How does a nanobody grip a patch made of exposed leucines, a tyrosine, bare backbone and a chain terminus? This site on hydroxyisourate hydrolase from Alicyclobacillus posed that problem, mixing greasy surfaces with polar groups that are costly to bury without a partner. All structures and effects on binding here were computed from predicted complexes, and none was measured.

Target: MGDRDMMSGCITTHILDLAQGLPAGGIEVELWRLVPQREPYRVCKCRTGPDGRPPQPLSEGHAIETGEYEIVLHTKAYYAATGGLFSAETIFPVARVRFHINDPSQHYHIPVLITPSSFTAYRGS

Starting nanobody: QVQLQESGGGLVQAGGSLRLSCAASGSIDSDYFMGWYRQAPGKQREFVAISTKYLIAYAGSVKGRFTISRDNAKNTVYLQMNSLEPEDTAVYYCNVFYGKSGYWGQGTQVTVSA

Computed backbone of the complex, before any changes:
């Protein structure tokens, strides 16, 4: 069994817009890698599809390392684009979700529930 | 493909309680989110509560008074509403997020009299 078969982890997310009761389609999502005492770097940048999911994992396979990552959601821009109905209520320019990976071979699914004034993240499945 | 049926609405005096139920039918697996929204006359539909596999969240206005629960074997979500106030008067809608879409029930009327 090859090492690559044992290192088949991924990082995924799913964004739900609780204010509208819909998946958050078209929200900009970034994944950042944070290495101690070095500048953070962006692993990817994408937009969610209509189902509120990125079209591909944010990172996968051997690209994933043990350590700290951060999902960045452009929540203010998202609510501004949804017809402006909630744009005056948004107080977060972005939502940032920092998490730690101990085992790069696992699936790290991080759903985020958003409103104009709040966000809640958790490890899902 | 998913159909939702709410029940349990009605007329109740302030301070009273009601329990809403929402049964989902059709092809859904255990990886779905069920929740409750409400819409008072002349107002926007607003979030009330959601249950996922790993967490429960409430709107601030109902926290401590309302409790969401679910029976995964029956694909059913409940909303226990205690200490009801006239401001809780609304049509309450069940919502399921599954796949690419949210699905909505027809709504059940809750009226809280003074």
């Amino acid at each position: 069994m090859g090492d690559r078969d044992m290192m088949s982890g991924c990082i995924t997310t799913h964004i739900l817009d609780l204010a509208q009761g819909l998946p958050a389609g078209g929200i900009e999502v970034e994944l950042w890698r944070l290495v101690p005492q070095r500048e953070p770097y962006r692993v990817c940048k994408c937009r969610t599809g209509p189902d509120g999911r990125p079209p591909q994992p944010l990172s996968e396979g051997h690209a994933i390392e043990t350590g700290e990552y951060e999902i960045v959601l452009h929540t203010k821009a998202y609510y501004a684009a949804t017809g402006g109905l909630f744009s005056a209520e948004t107080i977060f320019p972005v939502a940032r979700v920092r998490f730690h990976i101990n085992d790069p071979s696992q699936h790290y699914h991080i759903p985020v529930l958003i409103t104009p004034s709040s966000f809640t993240a958790y490890r899902g499945s | 493909q998913v159909q939702l049926q709410e029940s349990g609405g009605g007329l109740v005096q302030a301070g009273g309680s009601l329990r809403l139920s929402c049964a989902a039918s059709g092809s859904i697996d255990s990886d779905y989110f069920m929740g409750w929204y409400r819409q008072a006359p002349g107002k926007q539909r607003e979030f009330v509560a959601i249950s996922t596999k790993y967490l429960i969240a409430y709107a601030g206005s109902v926290k401590g008074r309302f409790t969401i629960s679910r029976d995964n074997a029956k694909n059913t979500v409940y909303l226990q509403m205690n200490s009801l106030e006239p401001e809780d008067t609304a049509v309450y809608y069940c919502n399921v997020f599954y796949g690419k879409s949210g699905y909505w029930g027809q709504g059940t009327q809750v009226t809280v009299s003074a």

Residues are numbered sequentially along each chain, not by an antibody scheme. Each trial mutated the best design so far, the incumbent.

## Trial 1: I50M+L55W

I50M+L55W changed two CDR2 residues: Ile50, which rested on the target's Leu18, and Leu55, which met its Tyr122. Predicted binding was weaker than for the starting design. No reliable pose emerged, leaving the cause unclear, and the pair was dropped.

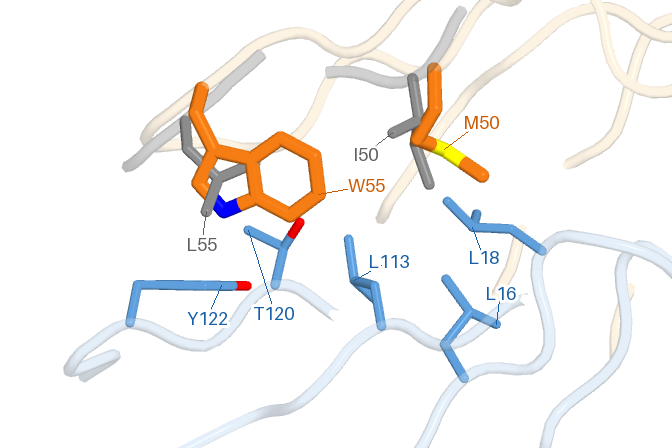
I50M+L55W near target Leu18 and Tyr122, with old side chains gray, new ones orange and target residues blue. These views use one predicted model apiece and draw its polar contacts as dashes; some don't hold up in repeat predictions, and the text doesn't count them.

## Trial 2: F97Q+S101Q

F97Q+S101Q altered CDR3, where Phe97 covered the target's Leu16, Gly21 and Leu22, and Ser101 grazed its Pro23. The variant was expected to bind about as well as the incumbent, which stayed. Both glutamines kept those contacts, and binder Thr52 and Asn95 gained hydrogen bonds, so an aromatic ring seemed dispensable at 97.

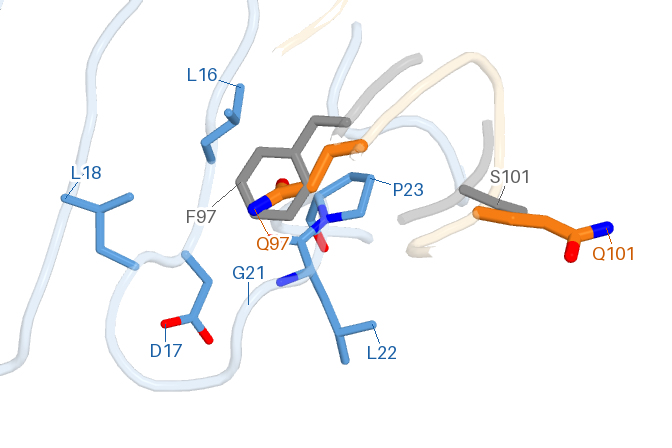
F97Q+S101Q beside target Leu16, Gly21, Leu22 and Pro23.

## Trial 3: I50L+L55N

I50L+L55N returned to the CDR2 residues touching target Leu18 and Tyr122. The computed effect was unfavorable, and the incumbent stood. Again the pose was uncertain. Isoleucine's shape may have mattered at 50, or asparagine may have been too polar at 55.

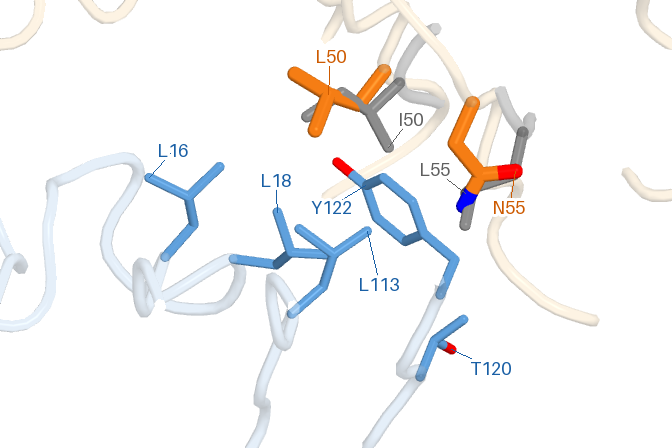
I50L+L55N near target Leu18 and Tyr122.

## Trial 4: L55I+A57L

L55I+A57L reshaped the CDR2 leucine against target Tyr122 and enlarged Ala57, which had no steady contact. The modelled complex was far tighter, and this became the incumbent. Ile55 still met Tyr122, while Leu57 reached the target's Leu113 and Thr120. Covering that extra nonpolar surface probably helped, though this trial could not separate the mutations.

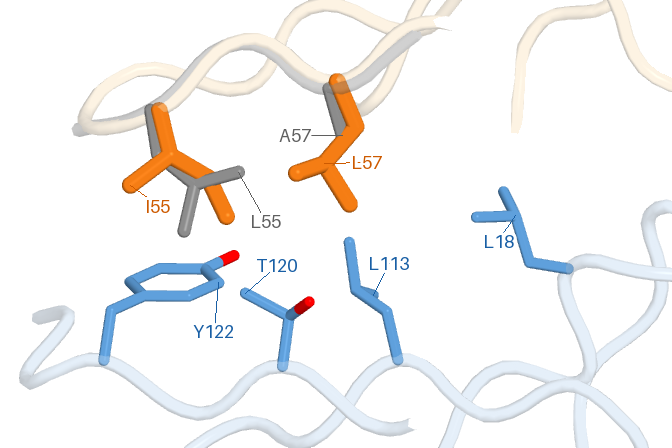
L55I+A57L against target Leu113, Thr120 and Tyr122.

## Trial 5: I50E+F97Y

I50E+F97Y replaced the binder's Ile50, on target Leu18, and Phe97, which now lay against target Pro23. The sequence was predicted to bind far more loosely and was discarded. No dependable pose was found. Burying a carboxylate against leucine would be costly, but the tyrosine could also have contributed.

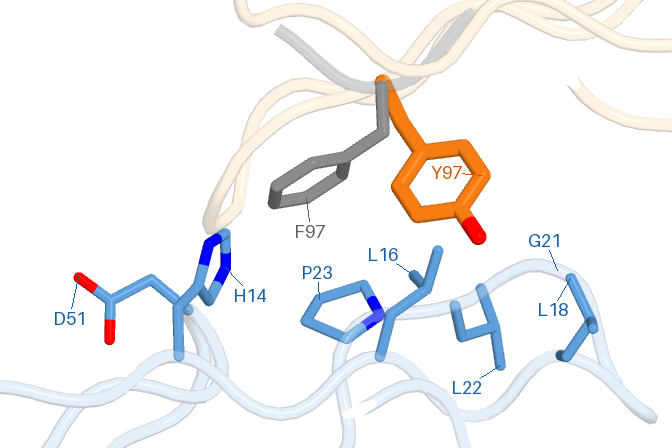
F97Y laid onto the earlier design's pose, near target Leu16, Leu22 and Pro23.

## Trial 6: I55M

I55M put a longer, flexible chain in place of the isoleucine touching target Tyr122. Predicted binding weakened, so Ile55 stayed. Met55 added contact with target Thr120, but the binder's Tyr54 stopped packing against target Ser125. A compact, branched side chain may have seated the loop better.

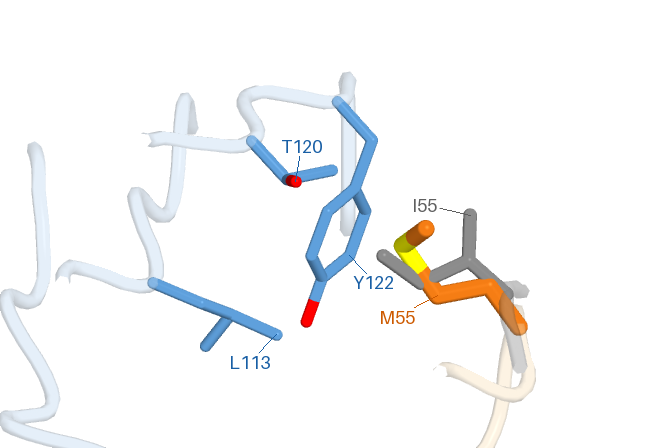
I55M beside target Thr120 and Tyr122.

## Trial 7: Y54I

Y54I removed a CDR2 ring that lay along the target's Tyr122, Gly124 and terminal Ser125, hydrogen bonding to the last. The variant was expected to bind about as well as the incumbent and was not kept. Ile54 held Tyr122 and Gly124 but let go of Ser125, suggesting that the tyrosine's bond had been worth little.

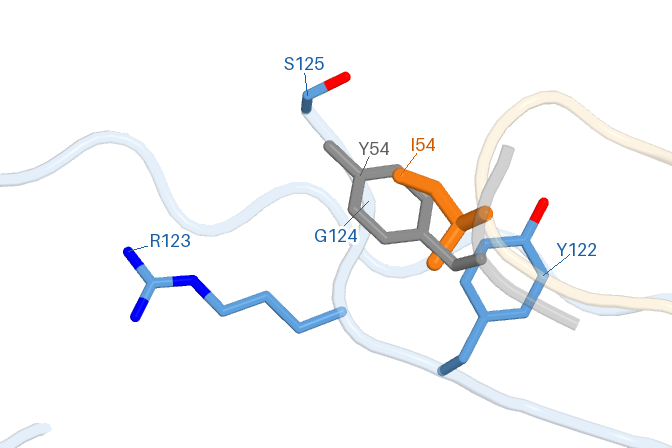
Y54I along target Tyr122, Gly124 and Ser125.

## Trial 8: F33Y+Y54D

F33Y+Y54D added a hydroxyl to the CDR1 ring on target Leu16 and put an acid in place of the tyrosine facing the target's tail. The computed effect was favorable, and both mutations were carried forward. Tyr33 stayed on Leu16, while Asp54 hydrogen bonded to Ser125, now including its backbone. Binder Asn95 also bonded to the backbone of target Gly21, though Leu57 slipped off Leu113. Better polar pairing plausibly helped, but neither mutation was tested alone.

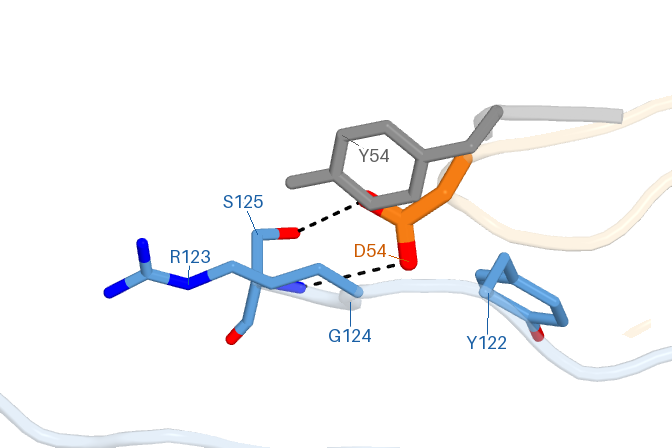
Y54D beside target Tyr122, Gly124 and Ser125.

## Trial 9: I55F+L57W

I55F+L57W put aromatics in place of Ile55, on target Tyr122, and Leu57, which by then only brushed target Leu18, Leu113 and Thr120. The modelled complex was much weaker, and the pair was rejected. Both rings packed against Leu113 and Thr120, yet binder Ile50 lost Leu18 and framework Tyr37 lost target Gly21. The bulk probably pried established contacts apart.

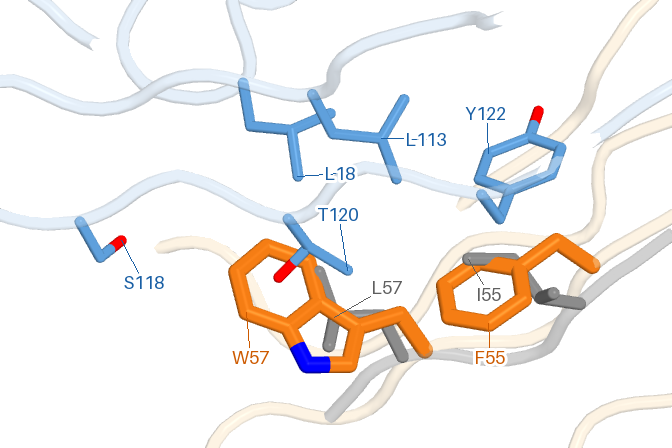
I55F+L57W against target Leu18, Leu113, Thr120 and Tyr122.

## Trial 10: T52G

T52G removed a CDR2 side chain that hydrogen bonded to target Tyr122. Predicted tightness was essentially unchanged, so Thr52 remained. Gly52 made no steady contact, but binder Tyr33 took up a bond to Tyr122, perhaps compensating.

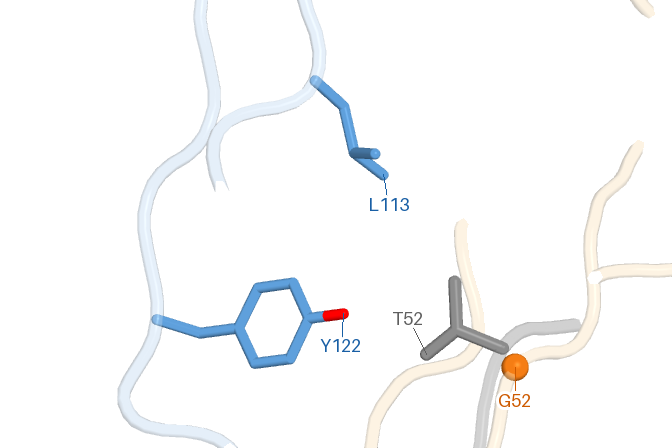
T52G near target Leu113 and Tyr122.

## Trial 11: F97I

F97I replaced the CDR3 ring then spanning target Leu16, Leu18, Gly21 and Leu22. Predicted binding strengthened, giving a new incumbent. Ile97 traded Leu18 for Pro23 and kept the rest, while binder Tyr33 gained a hydrogen bond to target His14. A branched aliphatic chain may have fitted this uneven surface better than a flat ring.

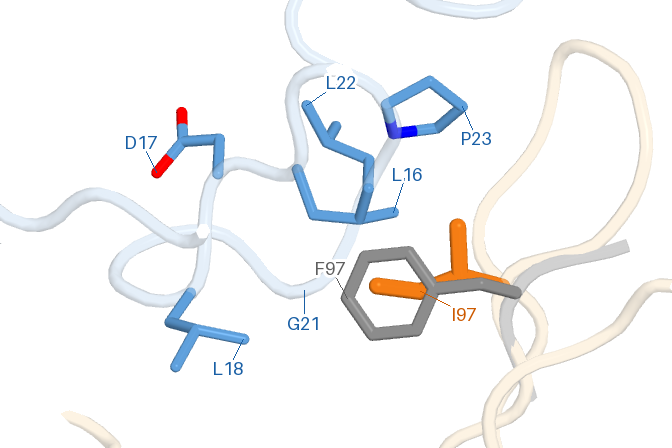
F97I against target Leu16, Gly21, Leu22 and Pro23.

## Trial 12: Y33F+I55L

Y33F+I55L restored starting residues in place of Tyr33, which touched target Leu16 and bonded to His14, and Ile55, on target Tyr122. The variant was expected to bind about as well as the incumbent, which was retained. The packing survived without the hydrogen bond. This hinted that Asp54 and Leu57 had mattered more than the mutations that accompanied them.

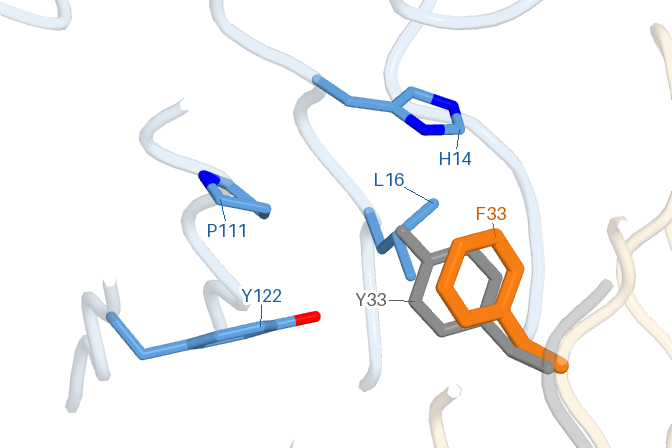
Y33F beside target His14 and Leu16.

## Trial 13: Y32G+T52G

Y32G+T52G stripped CDR1's Tyr32, which had no steady contact, and Thr52, which packed against and bonded to target Tyr122. The computed effect was favorable, and both glycines joined the incumbent. Neither held a steady contact. Binder Tyr33 switched from target His14 to Tyr122, and binder Asp31 lost a salt bridge to target Arg53. The contacts did not explain the gain. Since T52G alone had been neutral earlier, added CDR1 flexibility was one possibility.

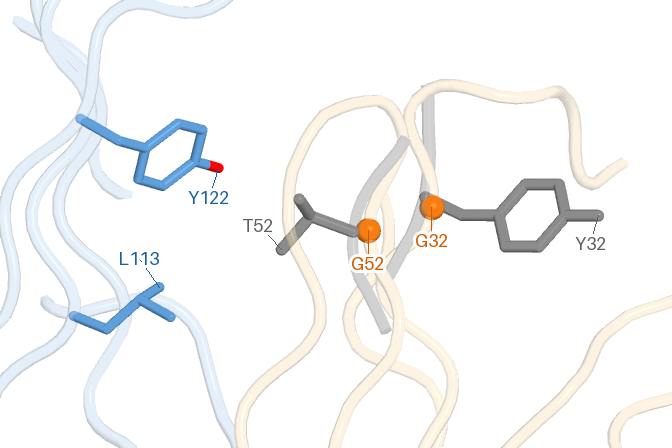
Y32G+T52G, with target Leu113 and Tyr122.

## Trial 14: Y33D+G102L

Y33D+G102L exchanged the ring that covered target Leu16 and bonded to Tyr122 for an acid, and enlarged CDR3's Gly102, which skimmed target Gly21, Leu22 and Pro23. The sequence was predicted to bind much more loosely and was set aside. Leu102 reached Leu22, but Asp33 hardly met Leu16, and binder Asn95 and Ile97 stopped packing on Gly21. Losing the ring, crowding CDR3 or both could have been responsible.

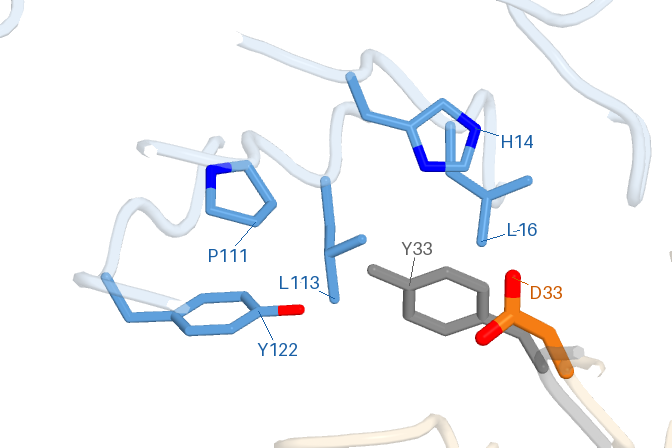
Y33D near target His14, Leu16 and Tyr122.

## Trial 15: D54E

D54E lengthened the acid that touched target Tyr122 and Gly124 and bonded to Ser125. Predicted binding was about the same, and Asp54 stayed. Glu54 preserved the bonds and added packing on Ser125, so the tail apparently accommodated either length.

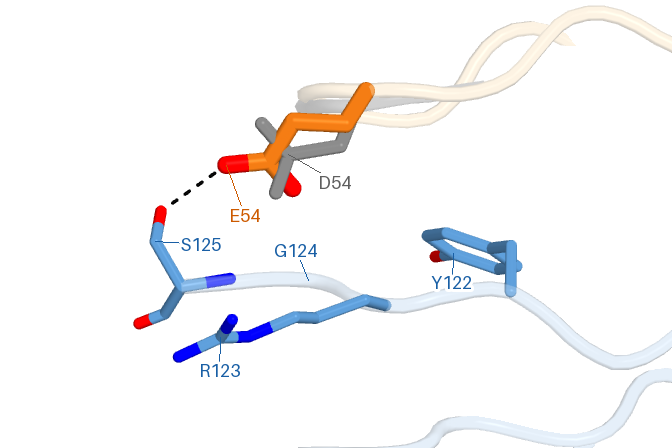
D54E along target Tyr122, Gly124 and Ser125.

## Trial 16: Y33F+G99R

Y33F+G99R removed the hydroxyl bonding to target Tyr122 and added a positive charge at CDR3's Gly99, which grazed target Pro23 and Asp51. The variant was expected to bind about as well as the incumbent and was not adopted. Phe33 still covered target Leu16, and Arg99 formed no salt bridge with Asp51. The hydroxyl again looked optional.

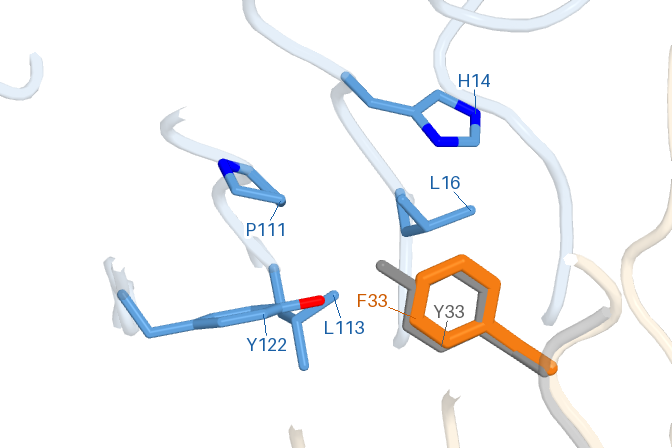
Y33F beside target Leu16 and Tyr122.

## What the target wanted

The best design came from trial 13 and carried Y32G+F33Y+T52G+Y54D+L55I+A57L+F97I. It had a confidently modelled interface and was predicted to bind far better than the start.

Final nanobody: QVQLQESGGGLVQAGGSLRLSCAASGSIDSDGYMGWYRQAPGKQREFVAISGKDIILYAGSVKGRFTISRDNAKNTVYLQMNSLEPEDTAVYYCNVIYGKSGYWGQGTQVTVSA

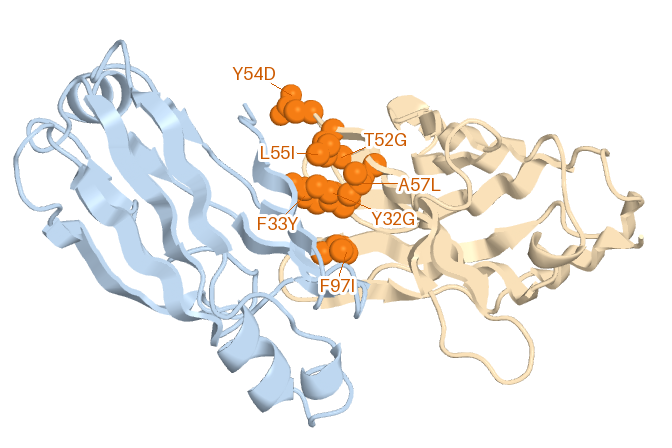
The final complex, with the target pale blue, the binder pale orange and side chains differing from the start as orange spheres.

The predictions favored a snug hydrophobic cover over the target's leucines. Binder Tyr37, Phe47 and Ile50 surrounded Leu18, and either aromatic tried at 33 served on Leu16. Isoleucine was preferred at 97, across Leu16, Gly21, Leu22 and Pro23, with the binder's Trp104 and Lys100 alongside on target Gly21 and Asp51, respectively. For the target's Leu113, Thr120 and Tyr122, the models favored isoleucine or leucine at binder position 55 and leucine at 57.

Polar groups fitted best opposite exposed backbone: binder Tyr37 at Leu18, Asn95 at Gly21, and aspartate or glutamate at 54 facing Ser125. Glycines at binder positions 32 and 52 were favored together, for uncertain reasons.

The predictions argued against methionine at 55 and, on evidence from paired mutations only, against replacing Ile50, putting large rings at 55 and 57, placing acids against the leucines or enlarging Gly102. Added contacts were no guarantee of better predicted binding, especially when they displaced existing ones.